# Substitutions in a nanobody designed against a Kosmotogaceae PIN family toxin

The target was a putative toxin-antitoxin system toxin component of the PIN family, from Kosmotogaceae.

Target sequence: MRIVLDTNVLVSALINPYGKPAAVLNAILSRFVVPCYDARIIDEYERVLRRPRFQFSNDDIRSLLDFFLREGSFGSPEPVSIKLPDLSDLPFVEVARASGAPIVTGNAKHFPENLARVMSPAMLVDVIHKRY

Starting nanobody, numbered sequentially along the chain: QVQLQESGGGLVQAGGSLRLSCAASRSLSRIYVMNWYRQPPGMQRELVATISLDGSALYADSVKGRFTISRDRARNTVYLQMNSLKPEDTGVYYCNAVGFGGGGFGLQEYWGQGTQVTVSS

Folding the sequences together gives this model.
């Protein structure tokens, strides 16, 4: 099963190991779920995870992103000419459209439903548990 | 470092049951997921089941309803109960763990040496 993982879900998974975001990360680490990305998405993951307030170790960040690069699916998306509430979300929409994978986010208002399928972490966990 | 040791494999007739154990040499509280993989003869290793830190479990379609993964935190052990075994379940079963190592050493992946399961018709 393929997904496009919103950065905030990845951050939440690392902060709270018992929440729905963590359940999504666990499914990725067990290889039941495949993260789809491009270079812009990986760069954003690294930039956000390195913010001092999170205090994630450099080795934790690097090794996690290396896992994504090794086990995930690289996309080569077509540009989407559309206005978004936050232009930094454009890579997630573009990769989701190219891959056919849903965007997994706690902030669905950032992603217009006509552009890509959007799921909350809780919705994805329910789908995973019904299928697996 | 964590060492994983599988046990409980063997020969069983189709329709029978086996229980595999995977003992960890250290506490698993910092390990996010524990997995069972299997490698059928002449084939690639494939995921069978996973158990997460919160105790939730996922299964491959081929084993769902027949296999149950569970964990005993006190013994640092993960189990795979295998019921209604089929010849297609034959293979080497590997325990696998993925999680962040202590002391900020990054995401780590550990593998056991494997235990043979043979299901005869």
């Amino acid at each position: 099963m393929r997904i496009v993982l919103d950065t905030n879900v990845l951050v939440s998974a690392l902060i709270n190991p018992y929440g729905k975001p963590a359940a999504v990360l666990n499914a990725i680490l067990s290889r039941f779920v495949v993260p789809c990305y491009d270079a812009r998405i990986i760069d954003e993951y690294e930039r956000v995870l390195r913010r001092p307030r999170f205090q994630f170790s450099n080795d934790d960040i690097r090794s996690l992103l290396d896992f994504f690069l090794r086990e995930g699916s690289f996309g080569s998306p077509e540009p989407v000419s559309i206005k978004l509430p936050d232009l930094s979300d454009l890579p997630f929409v573009e990769v989701a459209r190219a891959s056919g994978a849903p965007i997994v986010t706690g902030n669905a208002k950032h992603f217009p439903e006509n552009l890509a399928r959007v799921m909350s972490p809780a919705m994805l966990v329910d789908v995973i548990h019904k299928r697996y | 470092q964590v060492q994983l040791q599988e046990s409980g494999g063997g020969l069983v007739q189709a329709g029978g049951s086996l229980r595999l154990s995977c003992a960890a040499s250290r506490s698993l509280s910092r390990i996010y997921v524990m997995n069972w993989y299997r490698q059928p003869p002449g084939m690639q290793r494939e995921l069978v089941a996973t158990i997460s830190l919160d105790g939730s479990a996922l299964y491959a379609d081929s084993v769902k309803g027949r296999f149950t993964i569970s964990r005993d935190r006190a013994r640092n052990t993960v189990y795979l109960q295998m019921n209604s075994l089929k010849p297609e379940d034959t293979g080497v079963y590997y325990c696998n763990a993925v999680g962040f190592g202590g002391g900020g050493f990054g995401l780590q992946e550990y593998w056991g040496q494997g235990t043979q399961v043979t299901v005869s018709s």

All structures and binding outcomes were predicted by computer modelling of the interface, and none was measured.

(1) The first mutant changed leucine 107 to tryptophan in the nanobody's CDR3. Leu107 lay against target Leu29, Ser63, Leu64 and Phe67, its backbone hydrogen-bonded to Ser63. Predicted affinity decreased sharply, and the starting design remained the baseline. Tryptophan reached target Leu14 and Asp60 but left Phe67, while binder Phe100 lost Leu14. The larger ring may have crowded this hydrophobic patch.

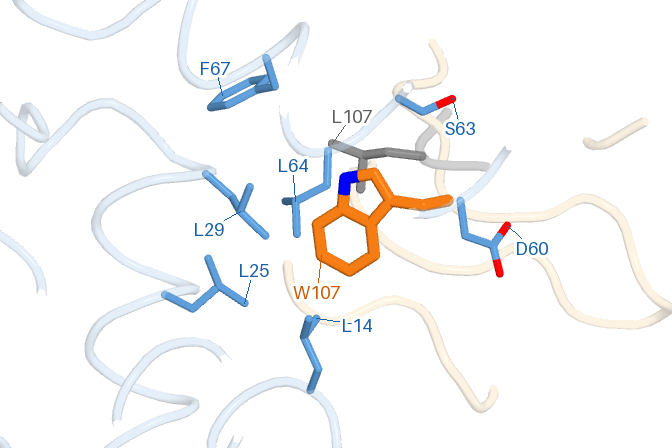
Leucine 107 (gray) to tryptophan (orange), with target residues in blue, including Leu14, Leu29, Asp60, Ser63, Leu64 and Phe67. The close-ups each come from a single predicted structure, whose polar contacts are dashed; a bond that most other predictions lack is treated as absent in the text.

(2) The next substitution, leucine 107 to tyrosine, replaced the same side chain between target Leu29 and Phe67. The modelled interaction became far weaker, and the mutant was dropped. The nanobody could not be placed reliably, but the two results together suggested that this site suited a branched aliphatic group better than a large aromatic ring.

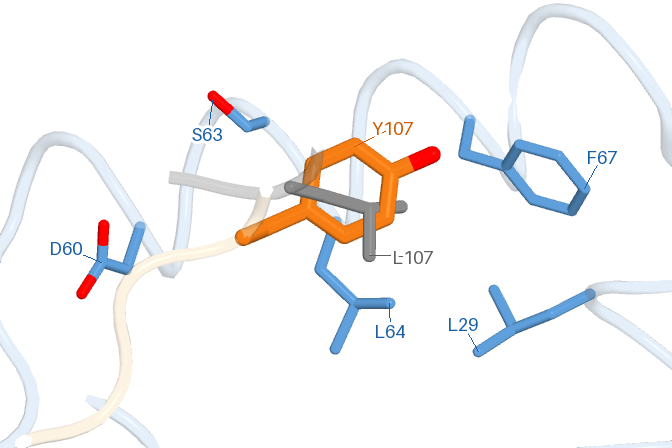
Leucine 107 to tyrosine, with target Leu29, Asp60, Ser63, Leu64 and Phe67.

(3) Valine 33 to tyrosine in CDR1 was combined with glycine 106 to serine in CDR3. Val33 touched target Asn26 and Leu29, and the Gly106 backbone hydrogen-bonded to target Asp60. The pair was predicted to weaken binding greatly and was discarded. No dependable structure emerged, and added bulk at either position could have been responsible.

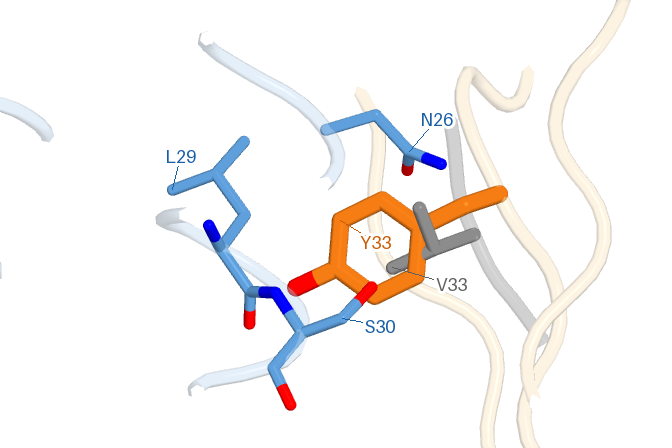
Valine 33 to tyrosine, with target Asn26, Leu29 and Ser30.

(4) Within CDR3, valine 98 to aspartate was paired with glycine 106 to serine. The original residues contacted target Leu29 and Asp60, respectively. Predicted affinity fell steeply, leaving the baseline in place. The binding geometry was uncertain. A charge beside Leu29 would plausibly be costly, but its effect could not be separated from that of the serine.

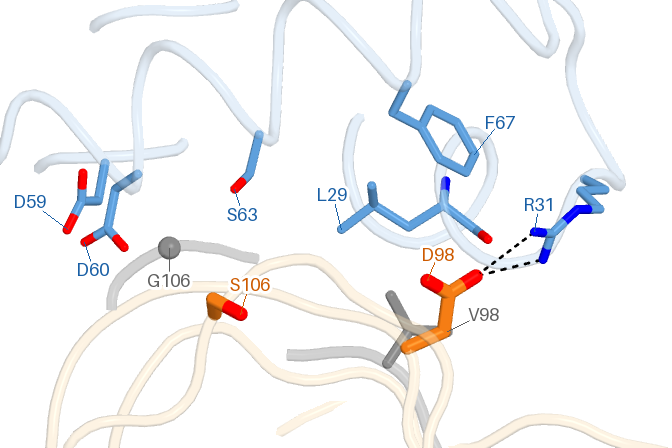
Valine 98 to aspartate and glycine 106 to serine, with target residues including Leu29, Asp60 and Phe67.

(5) Isoleucine 31 to arginine altered a CDR1 residue that had no consistent contact with the target. The modelled interaction grew stronger, and this mutant became the baseline. Arg31 rested against target Pro17. Binder Tyr37 and Gly104 gained hydrogen bonds to target Ser30 and Ser57, and Phe100 reached target Leu64, although Tyr32 and Val33 lost target Leu29 and Ser52 loosened from target Asn26. The long arginine side chain may have supplied an extra anchor on the Pro17 loop.

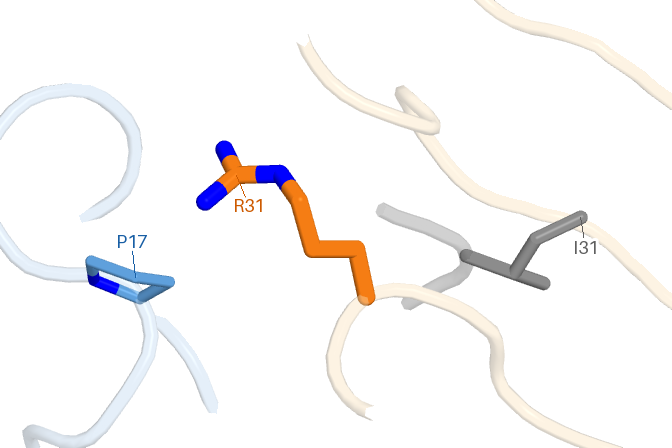
Isoleucine 31 to arginine, with target Pro17.

(6) Glycine 106 to alanine added a methyl group where the CDR3 backbone bonded to target Asp60. Predicted affinity decreased, so glycine stayed. The bond survived and some contacts formed elsewhere, but binder Phe100 lost target Asp60 and Leu64, and Gly104 lost its bond to target Ser57. Even a small side chain appeared to reshape the loop.

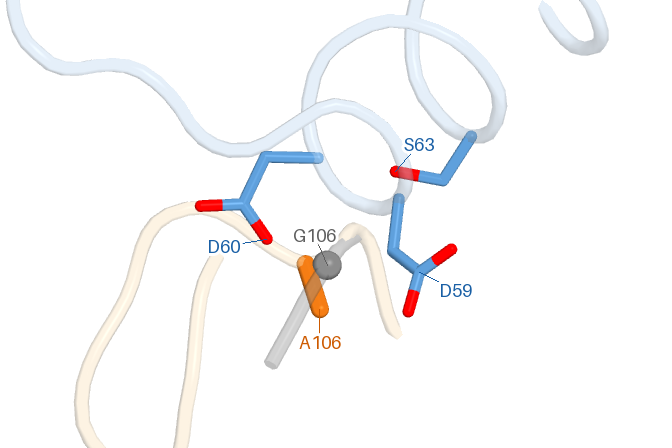
Glycine 106 to alanine, with target Asp59, Asp60 and Ser63.

(7) Arginine 30 to proline replaced a CDR1 residue that only grazed target Tyr18. The substitution was predicted to strengthen binding and joined the baseline. Proline made the same marginal contact, so the contacts offered no explanation. Its ring may have stiffened CDR1 in a useful conformation.

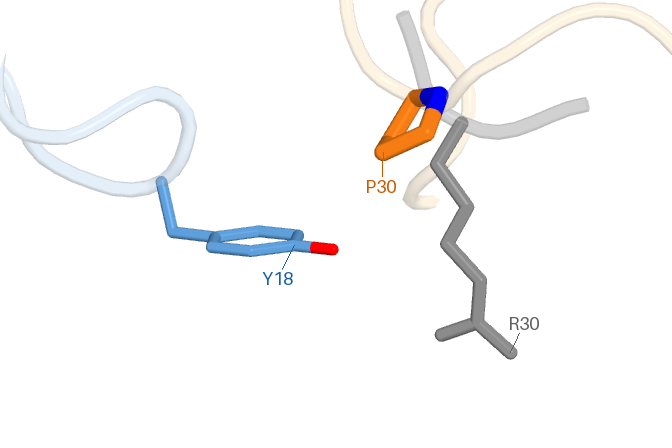
Arginine 30 to proline, with target Tyr18.

(8) This mutant carried threonine 50 to valine in CDR2 and glycine 104 to methionine in CDR3. Thr50 hydrogen-bonded to target Ser30 and touched Phe32, while the Gly104 backbone bonded to target Ser57. The modelled interaction weakened, and neither substitution was kept. Valine still touched Ser30 but lost the hydrogen bond and Phe32, and methionine found no lasting partner. Either missing bond could have contributed.

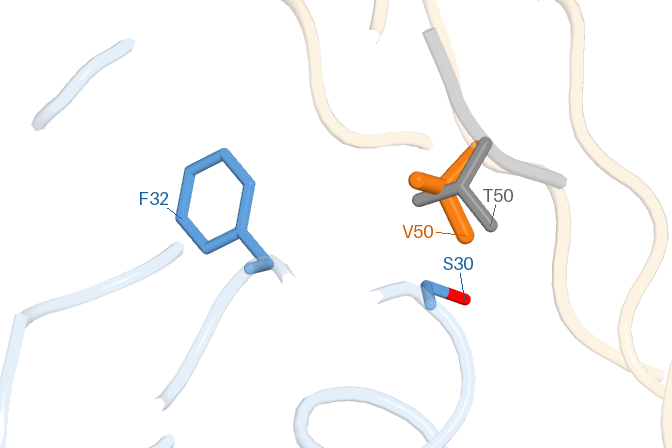
Threonine 50 to valine, with target Ser30 and Phe32.

(9) Phenylalanine 100 to glutamate replaced the CDR3 ring lying against target Leu14, Asp60 and Leu64. A large decrease in predicted affinity followed, and the baseline stood. The complex could not be modelled with confidence. Glutamate probably sacrificed packing against the two leucines while bringing a like charge close to Asp60.

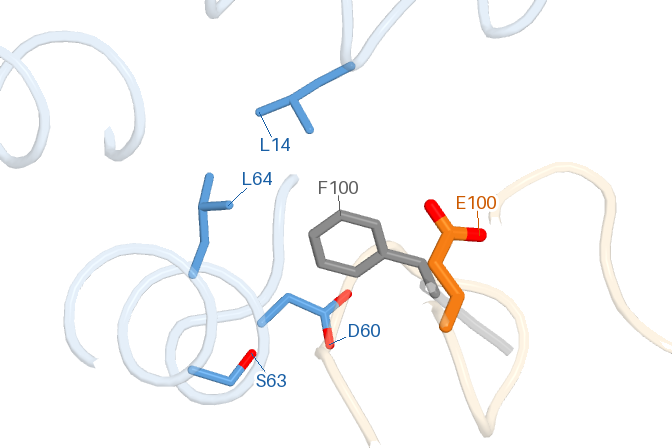
Phenylalanine 100 to glutamate, with target Leu14, Asp60, Ser63 and Leu64.

(10) Glycine 106 to serine was next made alone, at the backbone contact with target Asp60. It was predicted to weaken binding severely and was rejected. The backbone bond persisted, but binder Phe100 lost Asp60 while Phe105 engaged it. As with alanine, the loop seemed to need glycine's small size or flexibility. Serine might therefore have accounted for the losses in mutants 3 and 4, leaving their other substitutions unresolved.

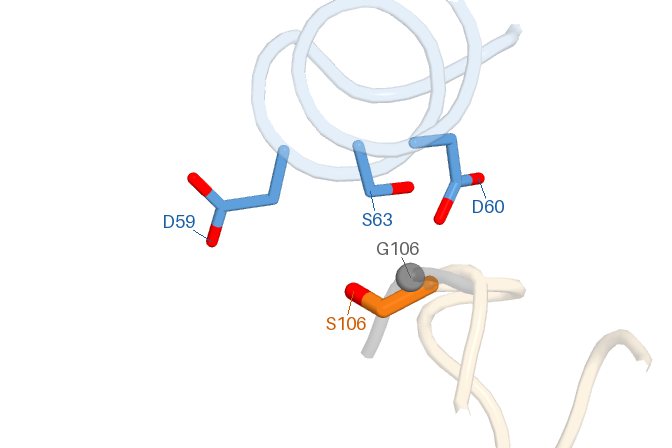
Glycine 106 to serine, with target Asp59, Asp60 and Ser63.

(11) Valine 33 to aspartate was combined with threonine 50 to serine. Val33 touched target Asn26, and Thr50 contacted target Ser30 and Phe32. Predicted affinity was essentially unchanged, and the baseline was retained. Asp33 kept Asn26 and added a hydrogen bond to Ser30, while Ser50 preserved both the Ser30 bond and the Phe32 contact. This was consistent with a useful role for a hydroxyl at position 50.

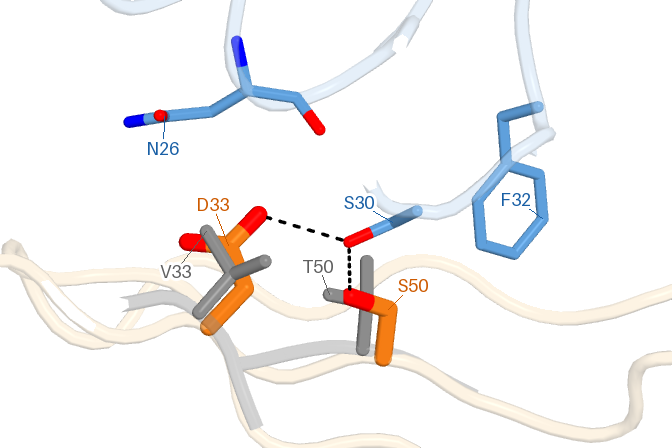
Valine 33 to aspartate and threonine 50 to serine, with target Asn26, Ser30 and Phe32.

(12) Serine 52 to aspartate in CDR2 accompanied phenylalanine 105 to arginine in CDR3. Ser52 only brushed target Asn26, as Phe105 did target Asp59 and Asp60. The modelled interaction strengthened, and both substitutions entered the baseline. Asp52 packed against Asn26 and hydrogen-bonded to it, whereas Arg105 remained at the fringe of the two aspartates. The gain could have reflected the new bond, longer-range charge attraction, or both.

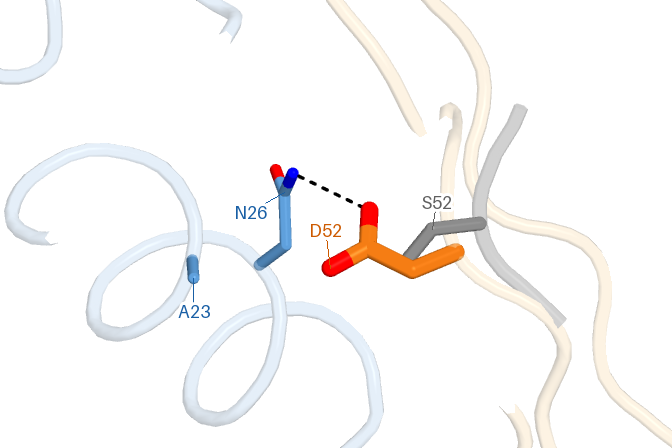
Serine 52 to aspartate, with target Ala23 and Asn26.

(13) Tyrosine 32 to phenylalanine removed a hydroxyl from a CDR1 residue that by then had no stable target contact. Predicted binding stayed about the same, and tyrosine was kept. Phenylalanine was similarly unengaged, suggesting that the hydroxyl contributed little.

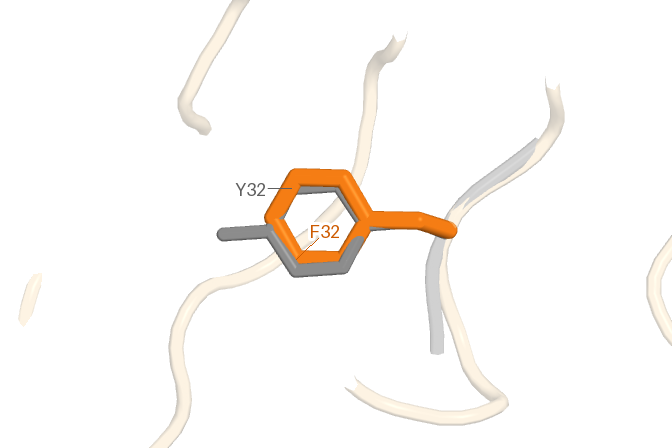
Tyrosine 32 to phenylalanine, with no target residue near enough to draw.

(14) Valine 98 to isoleucine and glycine 102 to arginine were made together in CDR3. Val98 touched target Leu29, and Gly102 had no regular partner. Predicted affinity increased, and both were carried forward. Ile98 spanned target Leu29 and Phe67, while Arg102 formed no persistent contact. Fuller hydrophobic packing was a likely reason, although neither substitution was tested alone.

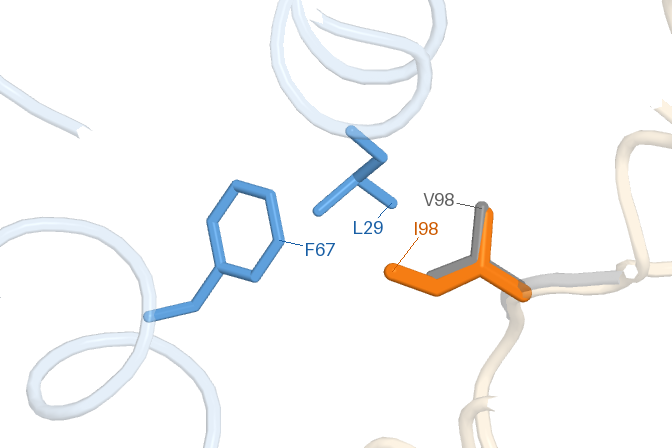
Valine 98 to isoleucine, with target Leu29 and Phe67.

(15) Glycine 101 to alanine changed a CDR3 residue without a sustained target contact. The modelled interaction was about as strong as before, so the baseline was unchanged. Alanine also found no partner, and the loop apparently had room for a methyl group here.

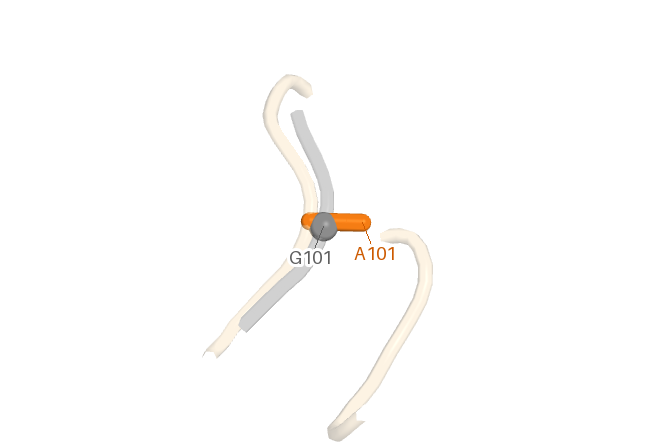
Glycine 101 to alanine, with no target residue close enough to show.

(16) Leucine 58 to isoleucine altered a CDR2 residue nestled against target Phe32, Ile128, His129 and Tyr132. Predicted affinity held roughly steady, and leucine was retained. Isoleucine kept all but Tyr132, while binder Thr50 lost Phe32 and Lys64 lost its bond to the target Lys130 backbone. This region seemed to tolerate modest repacking.

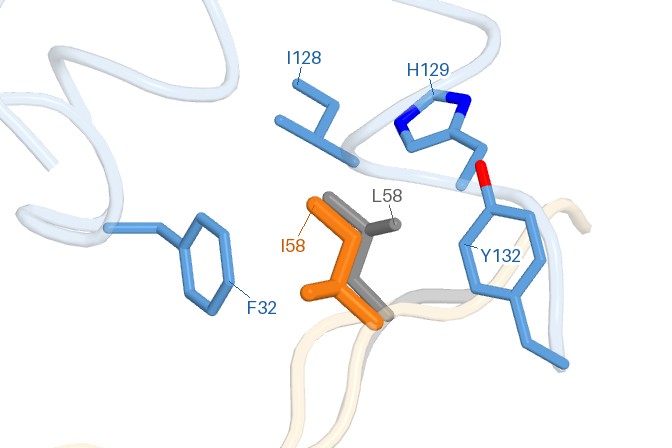
Leucine 58 to isoleucine, with target Phe32, Ile128, His129 and Tyr132.

The best design was mutant 14, which differed from the start by Pro30, Arg31, Asp52, Ile98, Arg102 and Arg105. Its interface was modelled with confidence, and its predicted binding was far stronger than that of the starting nanobody.

Final sequence: QVQLQESGGGLVQAGGSLRLSCAASRSLSPRYVMNWYRQPPGMQRELVATIDLDGSALYADSVKGRFTISRDRARNTVYLQMNSLKPEDTGVYYCNAIGFGRGGRGLQEYWGQGTQVTVSS

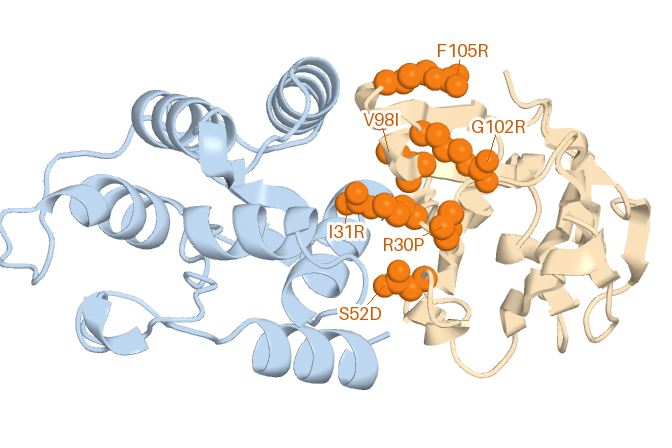
The whole final complex, with the target pale blue, the nanobody pale orange and side chains differing from the start as orange spheres.

Overall, the predictions favored hydrophobic CDR3 side chains against target Leu14, Leu29, Leu64 and Phe67: an aliphatic residue at 98, phenylalanine at 100 and leucine at 107. They also favored glycine at 106, and possibly at 104, where the backbone bonded to target Asp60 and Ser57. In CDR1, proline at 30 and arginine at 31 each increased predicted affinity as single substitutions.

The best model met the target's polar residues with polar partners: Asp52 for target Asn26, Asn35 and a hydroxyl at 50 for target Ser30, and Tyr37 and a Glu109 salt bridge for target Arg31. Binder Leu47 and Leu58 covered target Phe32, Leu53 met target Tyr18, and Lys64 bonded to the target's C-terminal backbone, though several of these positions were never varied. The predictions argued against large aromatics at 107, a negative charge at 100 and even small side chains at 106.